# Substitutions in a minibinder against DOPA 4,5-dioxygenase

Target, DOPA 4,5-dioxygenase from Podila minutissima: MSSTSTTTTPTTTTQVADIAAPTASLSLTSEPATDSLKSTIAAEVKEYHFHLYFFQNNARSRESAVAIRNKLTELIDQSYVTIVPQDVPGGVHADPIGPHVIGSFEVWCPIESFARTFSWFTLNRGKHSVLVHPLTKEQLLDHSTRAVWMGQSLPLDVEIFKQDVLDHYPLEHPEYELGYSAKDAIVA

Starting binder, 67 residues: MFTKRIERLLEEHDEEVYFLMFRVMREGAQGFNPMNVDESDPEEMKKFEEFLKLLDKELDKVFPNVK

Structure prediction before any mutation:
Amino acid sequence: MSSTSTTTTPTTTTQVADIAAPTASLSLTSEPATDSLKSTIAAEVKEYHFHLYFFQNNARSRESAVAIRNKLTELIDQSYVTIVPQDVPGGVHADPIGPHVIGSFEVWCPIESFARTFSWFTLNRGKHSVLVHPLTKEQLLDHSTRAVWMGQSLPLDVEIFKQDVLDHYPLEHPEYELGYSAKDAIVA
Amino acid sequence: MFTKRIERLLEEHDEEVYFLMFRVMREGAQGFNPMNVDESDPEEMKKFEEFLKLLDKELDKVFPNVK
Repeated sequence: MSSTSTTTTPTTTTQVADIAAPTASLSLTSEPATDSLKSTIAAEVKEYHFHLYFFQNNARSRESAVAIRNKLTELIDQSYVTIVPQDVPGGVHADPIGPHVIGSFEVWCPIESFARTFSWFTLNRGKHSVLVHPLTKEQLLDHSTRAVWMGQSLPLDVEIFKQDVLDHYPLEHPEYELGYSAKDAIVA
Repeated sequence: MFTKRIERLLEEHDEEVYFLMFRVMREGAQGFNPMNVDESDPEEMKKFEEFLKLLDKELDKVFPNVK
């Protein structure tokens, strides 16, 4: 008995198609799967959070996190990227908040800004762990199976997420007309 | 609420202590945060005391000369 994992052919909706002699997977129709594509686009992640963590009992760790936030703010002010660090007293959450078990700061990032923001954090986070998670209607999954970590991951207190599916996307900054609020966005 | 031992170690070895705390958290029940315990909830206090016991065992391995 052998265990083989090699069946990888993409499933194609088969309809009437132009003639293709040898049997390759044929589309029997030239019609694209337009409704399936629209559904895929409507379900896309269009906004993210980045969370940078620091050890709150370590003054150097906190000062480093604040310095990183300040550098990012200077770049935002110069229109390097359109993202929004959460406005909190002192610039950072000095204590645990929500699912975050140590000190942190949060940045809202629309999909239009994601590549530049992600790249910047990879180069500039220093020793700080960074959580990147989508903003969907499923907050538990966003903070668990969909979470992406730069550096050492941390456990998150995800039991605070009581609702399986939110009624609405969390539109945090619709004034920028980016992400879920972009003109002509296809949103589920 | 942390023990005197843990608080001393956080002052000098915070990074190592935090990562040991994270290890204990991952091996225990998810959804419990020992850095934000509701002292009025007996179930959370029970989990916290179990967390402290497990953390002391890890601290004994890493800092055997600090009690």

The target site consisted mostly of loops, with hydrophobic Phe55, Val101, Ile102, Leu154 and Pro155 alongside polar Asn57, Asn58, Gln152 and Ser153. The starting binder met it chiefly through helix 2, from Asp14 to Arg26, and through Asn33 in the following loop. All structures and binding outcomes described here were computed rather than measured.

## 1. Leu10→Met

With Leu10→Met, the modelled complex seemed more tightly bound than the starting one. Leu10, in binder helix 1, had only grazed target Asn57, whereas methionine rested against it, perhaps thanks to its longer, more flexible chain. Binder Asp14 also gained contact with target Phe55, and binder Tyr18 a hydrogen bond to the backbone of target Asn57. This variant became the current lead.

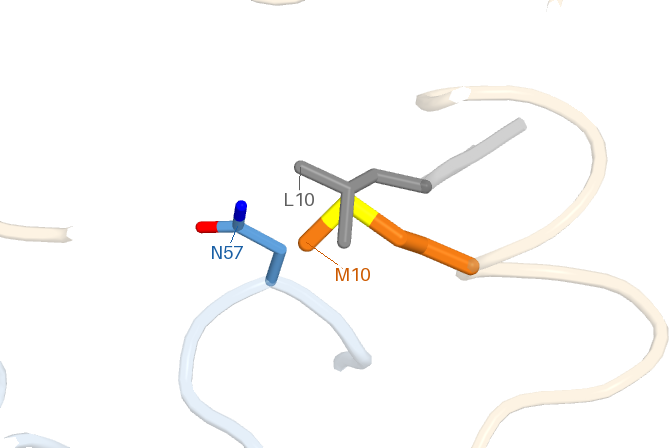
Leu10→Met beside target Asn57, with the old side chain gray, the new one orange and the target blue. These views use one predicted model apiece and draw its polar contacts as dashes; a bond that most other predictions lack is treated as absent in the text.

## 2. Glu11→Lys + Phe19→Val

Taken together, Glu11→Lys + Phe19→Val were predicted to strongly disfavor binding, and no reliable complex emerged. In helix 1, Glu11 had brushed target Asn58 and Arg60; in helix 2, Phe19 had covered target Phe55 and Gln152. A positive charge near that arginine or the shorter reach of valine could have been responsible. Neither substitution was kept.

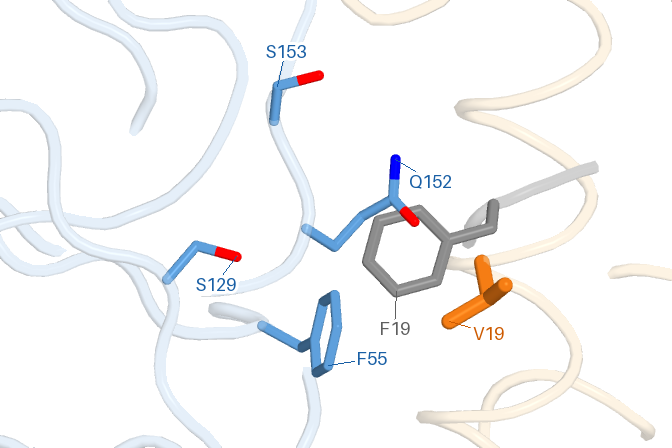
Phe19→Val among target Phe55, Ser129, Gln152 and Ser153.

## 3. Tyr18→Phe + Phe22→Tyr

In the prediction, Tyr18→Phe + Phe22→Tyr rendered the binder far less sticky toward the target, leaving its position uncertain. On helix 2, Tyr18 had lain against target Phe55 and Ile102 and bonded to the Asn57 backbone, while Phe22 had met target Ile102, Leu154 and Pro155. The pair removed a hydroxyl with a partner and added one in hydrophobic surroundings, either of which might be costly. The current lead stood.

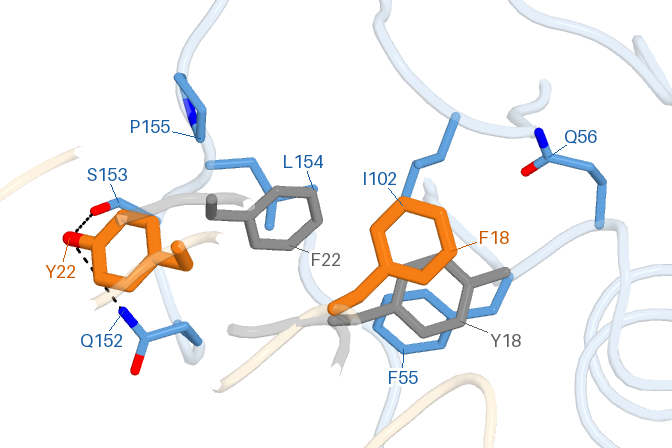
Tyr18→Phe + Phe22→Tyr with target residues including Phe55, Ile102, Leu154 and Pro155.

## 4. Glu11→Arg + Phe22→Ile

Variant Glu11→Arg + Phe22→Ile showed a large loss in predicted affinity and was dropped. There was no dependable structure to inspect. Branched isoleucine may have failed to replace the broad ring over target Ile102, Leu154 and Pro155, but the charge reversal near target Arg60 was also a possible cause.

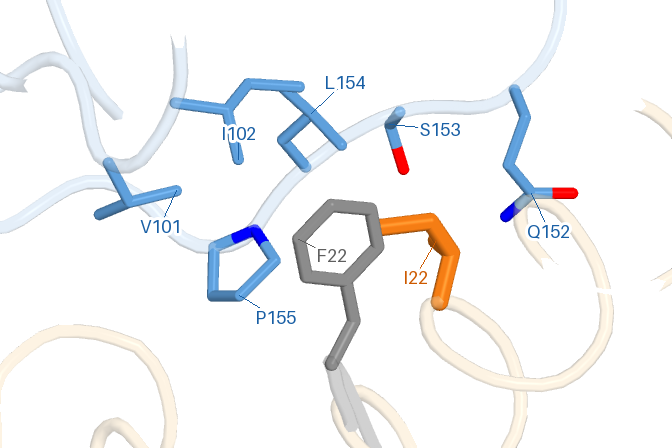
Phe22→Ile facing target Val101, Ile102, Leu154 and Pro155.

## 5. Phe19→Met + Asn36→Met

With Phe19→Met + Asn36→Met built in, the binder was predicted to be a much looser partner, with no settled placement. The substitutions removed the ring beside target Phe55 and Gln152 and the loop amide beside target Pro96. Two flexible side chains may have defined the surface less well, though their effects could not be separated. Both were discarded.

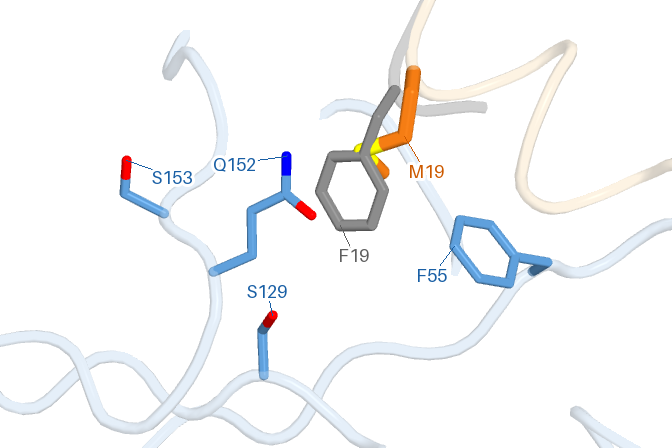
Phe19→Met near target Phe55, Ser129, Gln152 and Ser153.

## 6. Asn33→Asp

With Asn33→Asp, the computed complex seemed far more loosely bound, and its geometry was unreliable. In the current lead, this loop asparagine touched target Val101 and hydrogen-bonded to its backbone. Aspartate has nearly the same shape, but its side chain is charged and cannot donate a hydrogen bond, which suggested that the neutral amide mattered. Asn33 stayed.

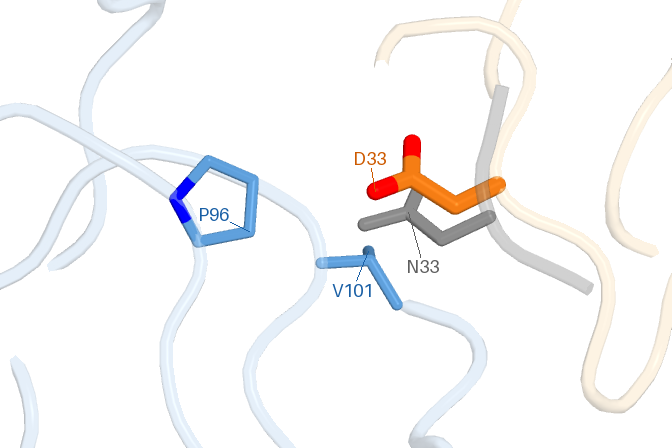
Asn33→Asp next to target Pro96 and Val101.

## 7. Gln30→Glu

Taken on its own, Gln30→Glu appeared to disfavor binding in the model. The loop glutamine had only skimmed target Glu159. Glutamate lay against it, bringing two negative charges together, and binder Asp14 lost its contact with target Phe55. Repulsion probably outweighed the closer fit, and Gln30 was retained.

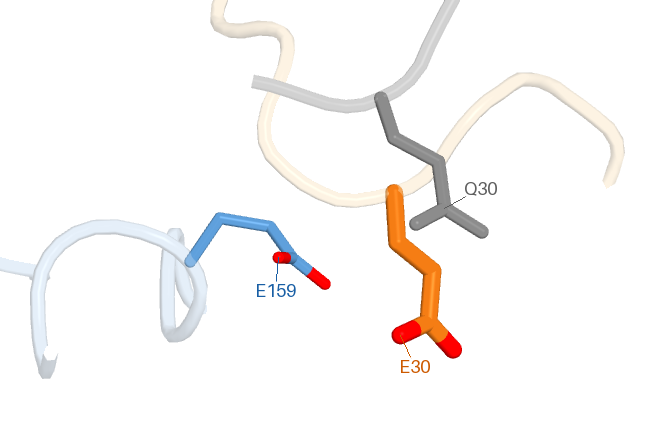
Gln30→Glu beside target Glu159.

## 8. Asp14→Ala

Asp14→Ala rendered the modelled binder stickier toward the target. On helix 2, aspartate had touched target Phe55 and hydrogen-bonded to target Asn58; alanine gave up that bond and nestled against both residues. Stripping water from a carboxylate may have cost more than the bond returned, and alanine also suits a helix. The current lead now carried Met10 and Ala14.

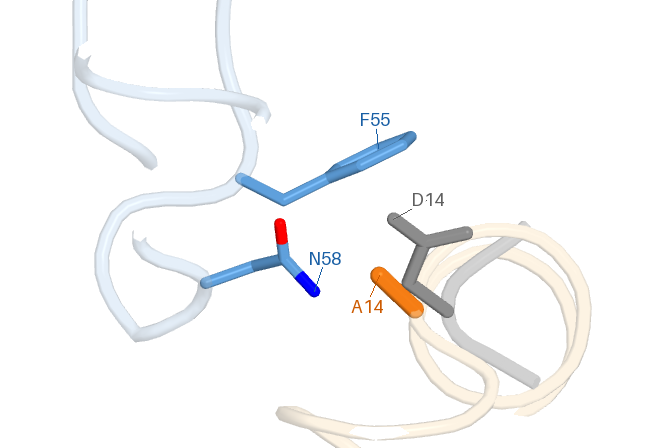
Asp14→Ala with target Phe55 and Asn58.

## 9. Tyr18→Phe

Variant Tyr18→Phe brought a large loss in computed affinity and was set aside. The ring still lay against target Phe55 and Ile102, but the hydrogen bond to the backbone of target Asn57 was gone. Since only the hydroxyl had been removed, that bond looked like an important anchor. Its loss could also have sufficed to explain variant 3.

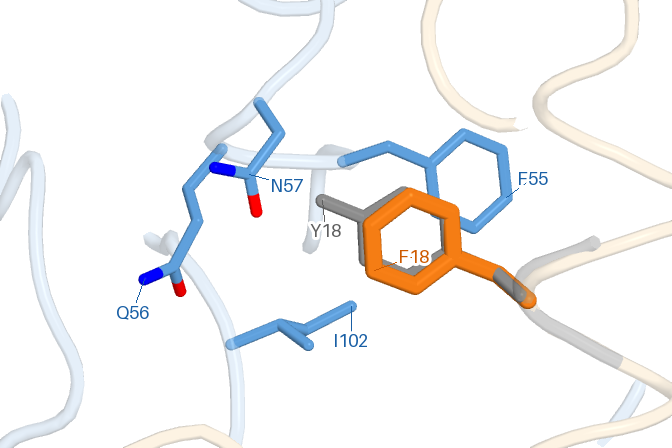
Tyr18→Phe among target Phe55, Gln56, Asn57 and Ile102.

## 10. Tyr18→Ile

Once Tyr18→Ile was introduced, the target was expected to find the binder a far looser partner. No trustworthy arrangement was obtained. Isoleucine offered neither a flat ring for target Phe55 and Ile102 nor a hydroxyl for the Asn57 backbone, so hydrophobicity alone seemed insufficient. The current lead was unchanged.

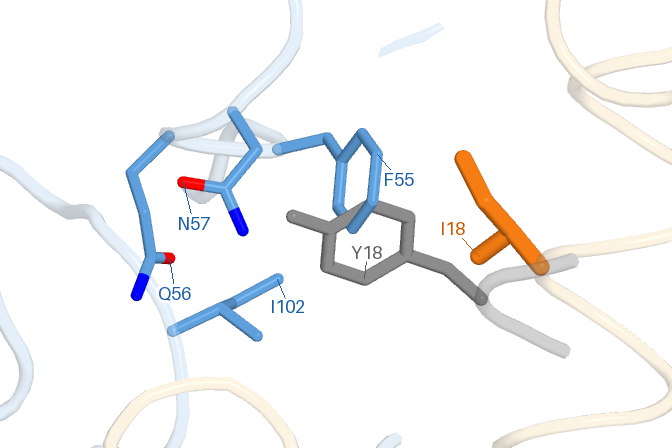
Tyr18→Ile alongside target Phe55, Gln56, Asn57 and Ile102.

## 11. Tyr18→Met

With Tyr18→Met, the predicted complex seemed much more loosely bound, and the binder shifted. Methionine kept contact with target Phe55 but exchanged Ile102 and the Asn57 bond for Gln152 and Leu154. Binder Met10 moved from target Asn57 to Phe55 and Asn58, and backbone bonding to Asn58 passed from binder Met10 and Glu11 to Glu7. Tyrosine, which apparently held the binder in register, was kept.

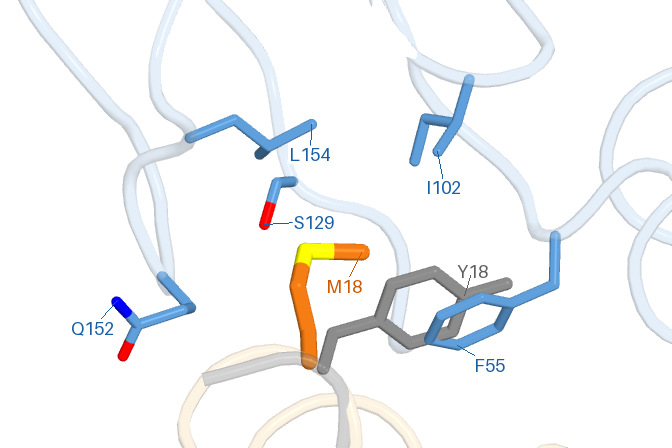
Tyr18→Met near target Phe55, Ile102, Gln152 and Leu154, with the old binder laid onto the new pose.

## 12. Glu11→Leu

By itself, Glu11→Leu was predicted to disfavor binding heavily, yielding no credible complex. Glu11 had bonded to target Asn58 through its backbone, which leucine shares, so the contacts did not explain the result. Glutamate might have supported the local fold or the charge balance, and it stayed. Its replacement may likewise have contributed in variants 2 and 4.

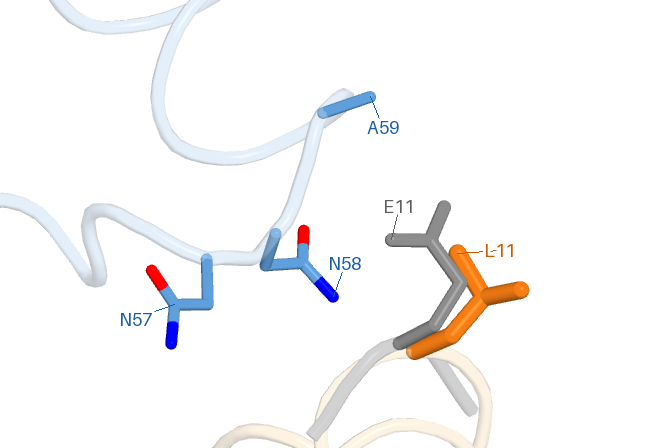
Glu11→Leu beside target Asn57, Asn58 and Ala59, with the variant laid onto the earlier design's pose.

## 13. Met35→Phe + Asn36→Arg

In the model, Met35→Phe + Asn36→Arg made the binder stickier toward the target. In the loop, Met35 had touched target Gln56 and Ile102, while phenylalanine touched only Ile102; arginine preserved the contact with target Pro96. Binder Tyr18 gained a further hydrogen bond to target Asn57. A stiffer ring or the added positive charge might have helped, but neither was isolated. Both joined the current lead.

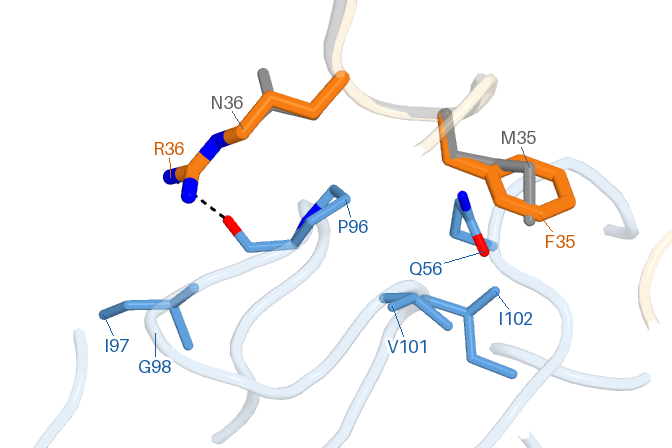
Met35→Phe + Asn36→Arg with target residues including Gln56, Pro96, Gly98 and Ile102.

## 14. Glu11→Val + Phe22→Gln

Variant Glu11→Val + Phe22→Gln gave a steep loss in predicted affinity and could not be placed with confidence. Polar glutamine was presumably a poor match for target Ile102, Leu154 and Pro155. However, replacing binder Glu11 alone had already been very damaging, so the loss could not be assigned to position 22. The pair was dropped.

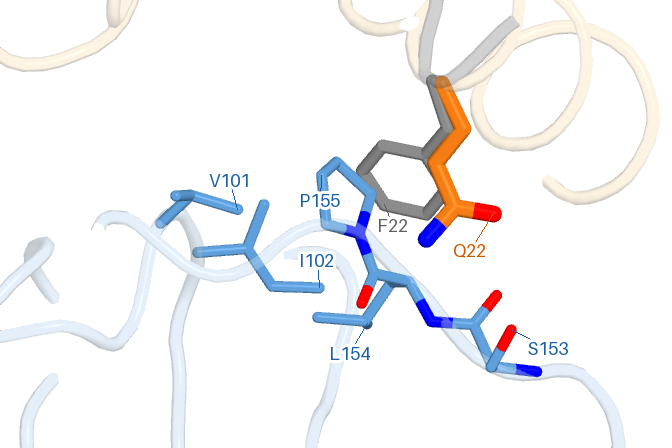
Phe22→Gln near target Val101, Ile102, Leu154 and Pro155, with the variant laid onto the earlier design's pose.

## 15. Phe19→Gln

Carrying Phe19→Gln, the binder was predicted to be about as tight a partner as before. Glutamine lost the contact with target Phe55 and only just reached target Gln152, while binder Arg26 came away from target Leu154. The ring at position 19 therefore seemed dispensable in this background, although the current lead was not replaced.

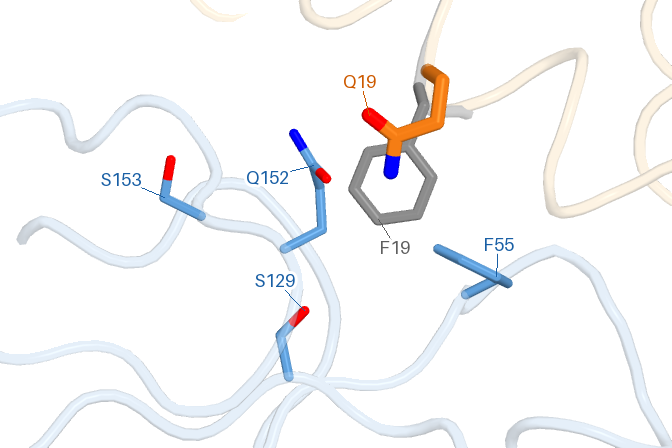
Phe19→Gln among target Phe55, Ser129, Gln152 and Ser153.

## 16. Phe19→Gln + Met21→Ala

With Phe19→Gln + Met21→Ala, the modelled complex seemed more tightly bound. Gln19 again lacked the ring's contact with target Phe55 but now rested on target Gln152. Position 21, also in helix 2, had no lasting target contact before or after. Comparison with variant 15 pointed to alanine, at least alongside Gln19, perhaps acting through helix stability or internal packing. Both substitutions entered the current lead.

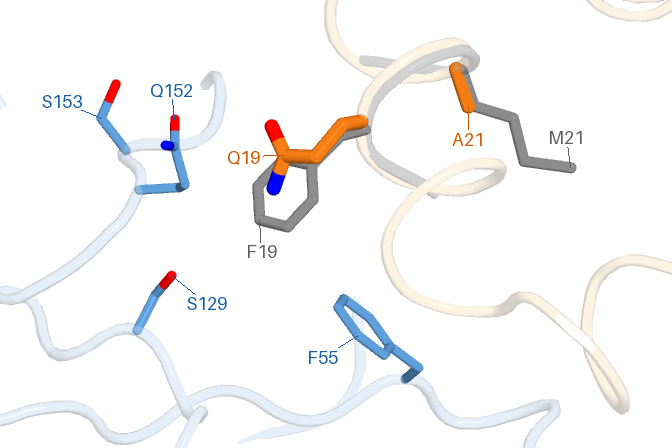
Phe19→Gln + Met21→Ala with target Phe55, Ser129, Gln152 and Ser153.

## 17. Ala29→Met

Taken alone, Ala29→Met appeared binding-neutral in the prediction. Neither residue at this loop position engaged the target consistently, so the longer side chain probably had nothing to grip. The current lead kept Ala29.

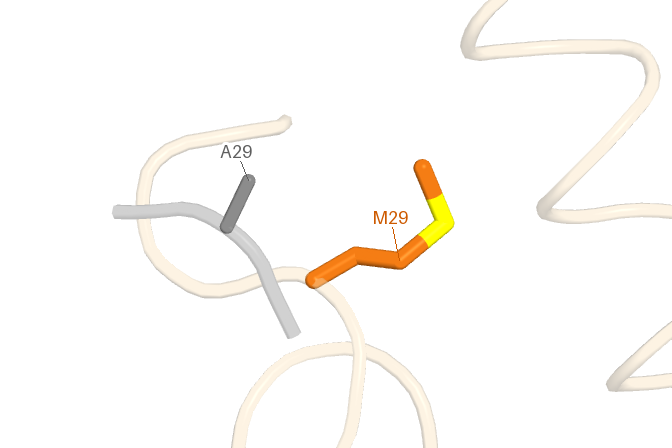
Ala29→Met, with no target residue close enough to be drawn.

## 18. Ala14→Thr + Gln19→Asn

Ala14→Thr + Gln19→Asn left the binder less sticky in the model. Threonine still met target Phe55 and Asn58 and added a hydrogen bond to the latter, while binder Gln30 gained contact with target Glu159. However, binder Met10 and Glu11 lost their backbone bonds to target Asn58, and the shorter Asn19 scarcely reached target Gln152. Either loss might have outweighed the gains, and neither substitution was adopted.

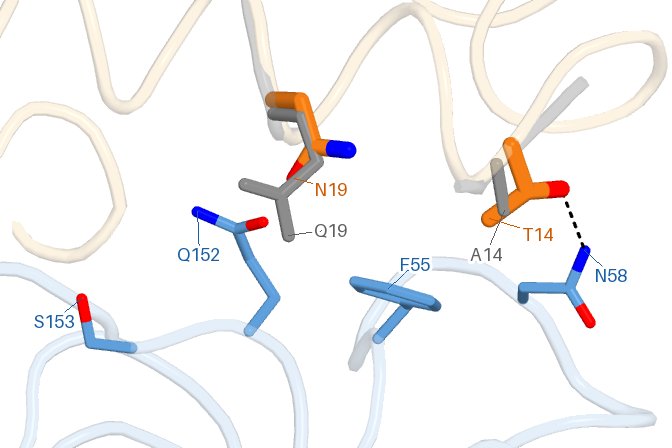
Ala14→Thr + Gln19→Asn beside target Phe55, Asn58, Gln152 and Ser153.

## The final design and what the target favored

The best design was variant 16, carrying Leu10→Met + Asp14→Ala + Phe19→Gln + Met21→Ala + Met35→Phe + Asn36→Arg. Its predicted binding was far better than that of the starting binder, and its interface was modelled with confidence.

Final sequence: MFTKRIERLMEEHAEEVYQLAFRVMREGAQGFNPFRVDESDPEEMKKFEEFLKLLDKELDKVFPNVK

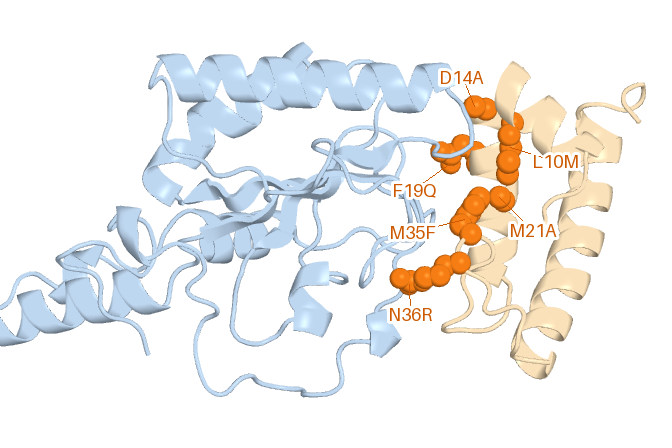
The whole final complex, with the target pale blue, the binder pale orange and side chains that differ from the start as orange spheres.

The predictions favored a helix laid across the target's hydrophobic loops and fastened by hydrogen bonds to their backbone. The clearest preference was for binder Tyr18, with its ring on target Phe55 and Ile102 and its hydroxyl at Asn57; phenylalanine, isoleucine and methionine all fared far worse. Binder Asn33 supplied a neutral amide for target Val101 that aspartate could not replace, and binder Glu11 was strongly preferred to leucine for less evident reasons.

Binder Phe22 covered target Ile102, Leu154 and Pro155, and every variant replacing it fared far worse, though always with a second substitution. Three other binder residues made contacts but were never varied: Glu15 on target Phe55, Met25 on target Val101 and Pro155, and Arg26 hydrogen-bonded to target Ser153.

Around this core, the predictions favored flexible Met10 beside target Asn57, small Ala14 beside target Phe55 and Asn58, and the binder pairs Gln19 with Ala21 and Phe35 with Arg36. In the final model, Arg36 also bonded to the backbone of target Gly98 and formed a salt bridge with target Asp157. The predictions argued against acidic side chains at binder positions 14, 30 and 33, and against changes that sacrificed the backbone hydrogen bonds around target Asn57 and Asn58.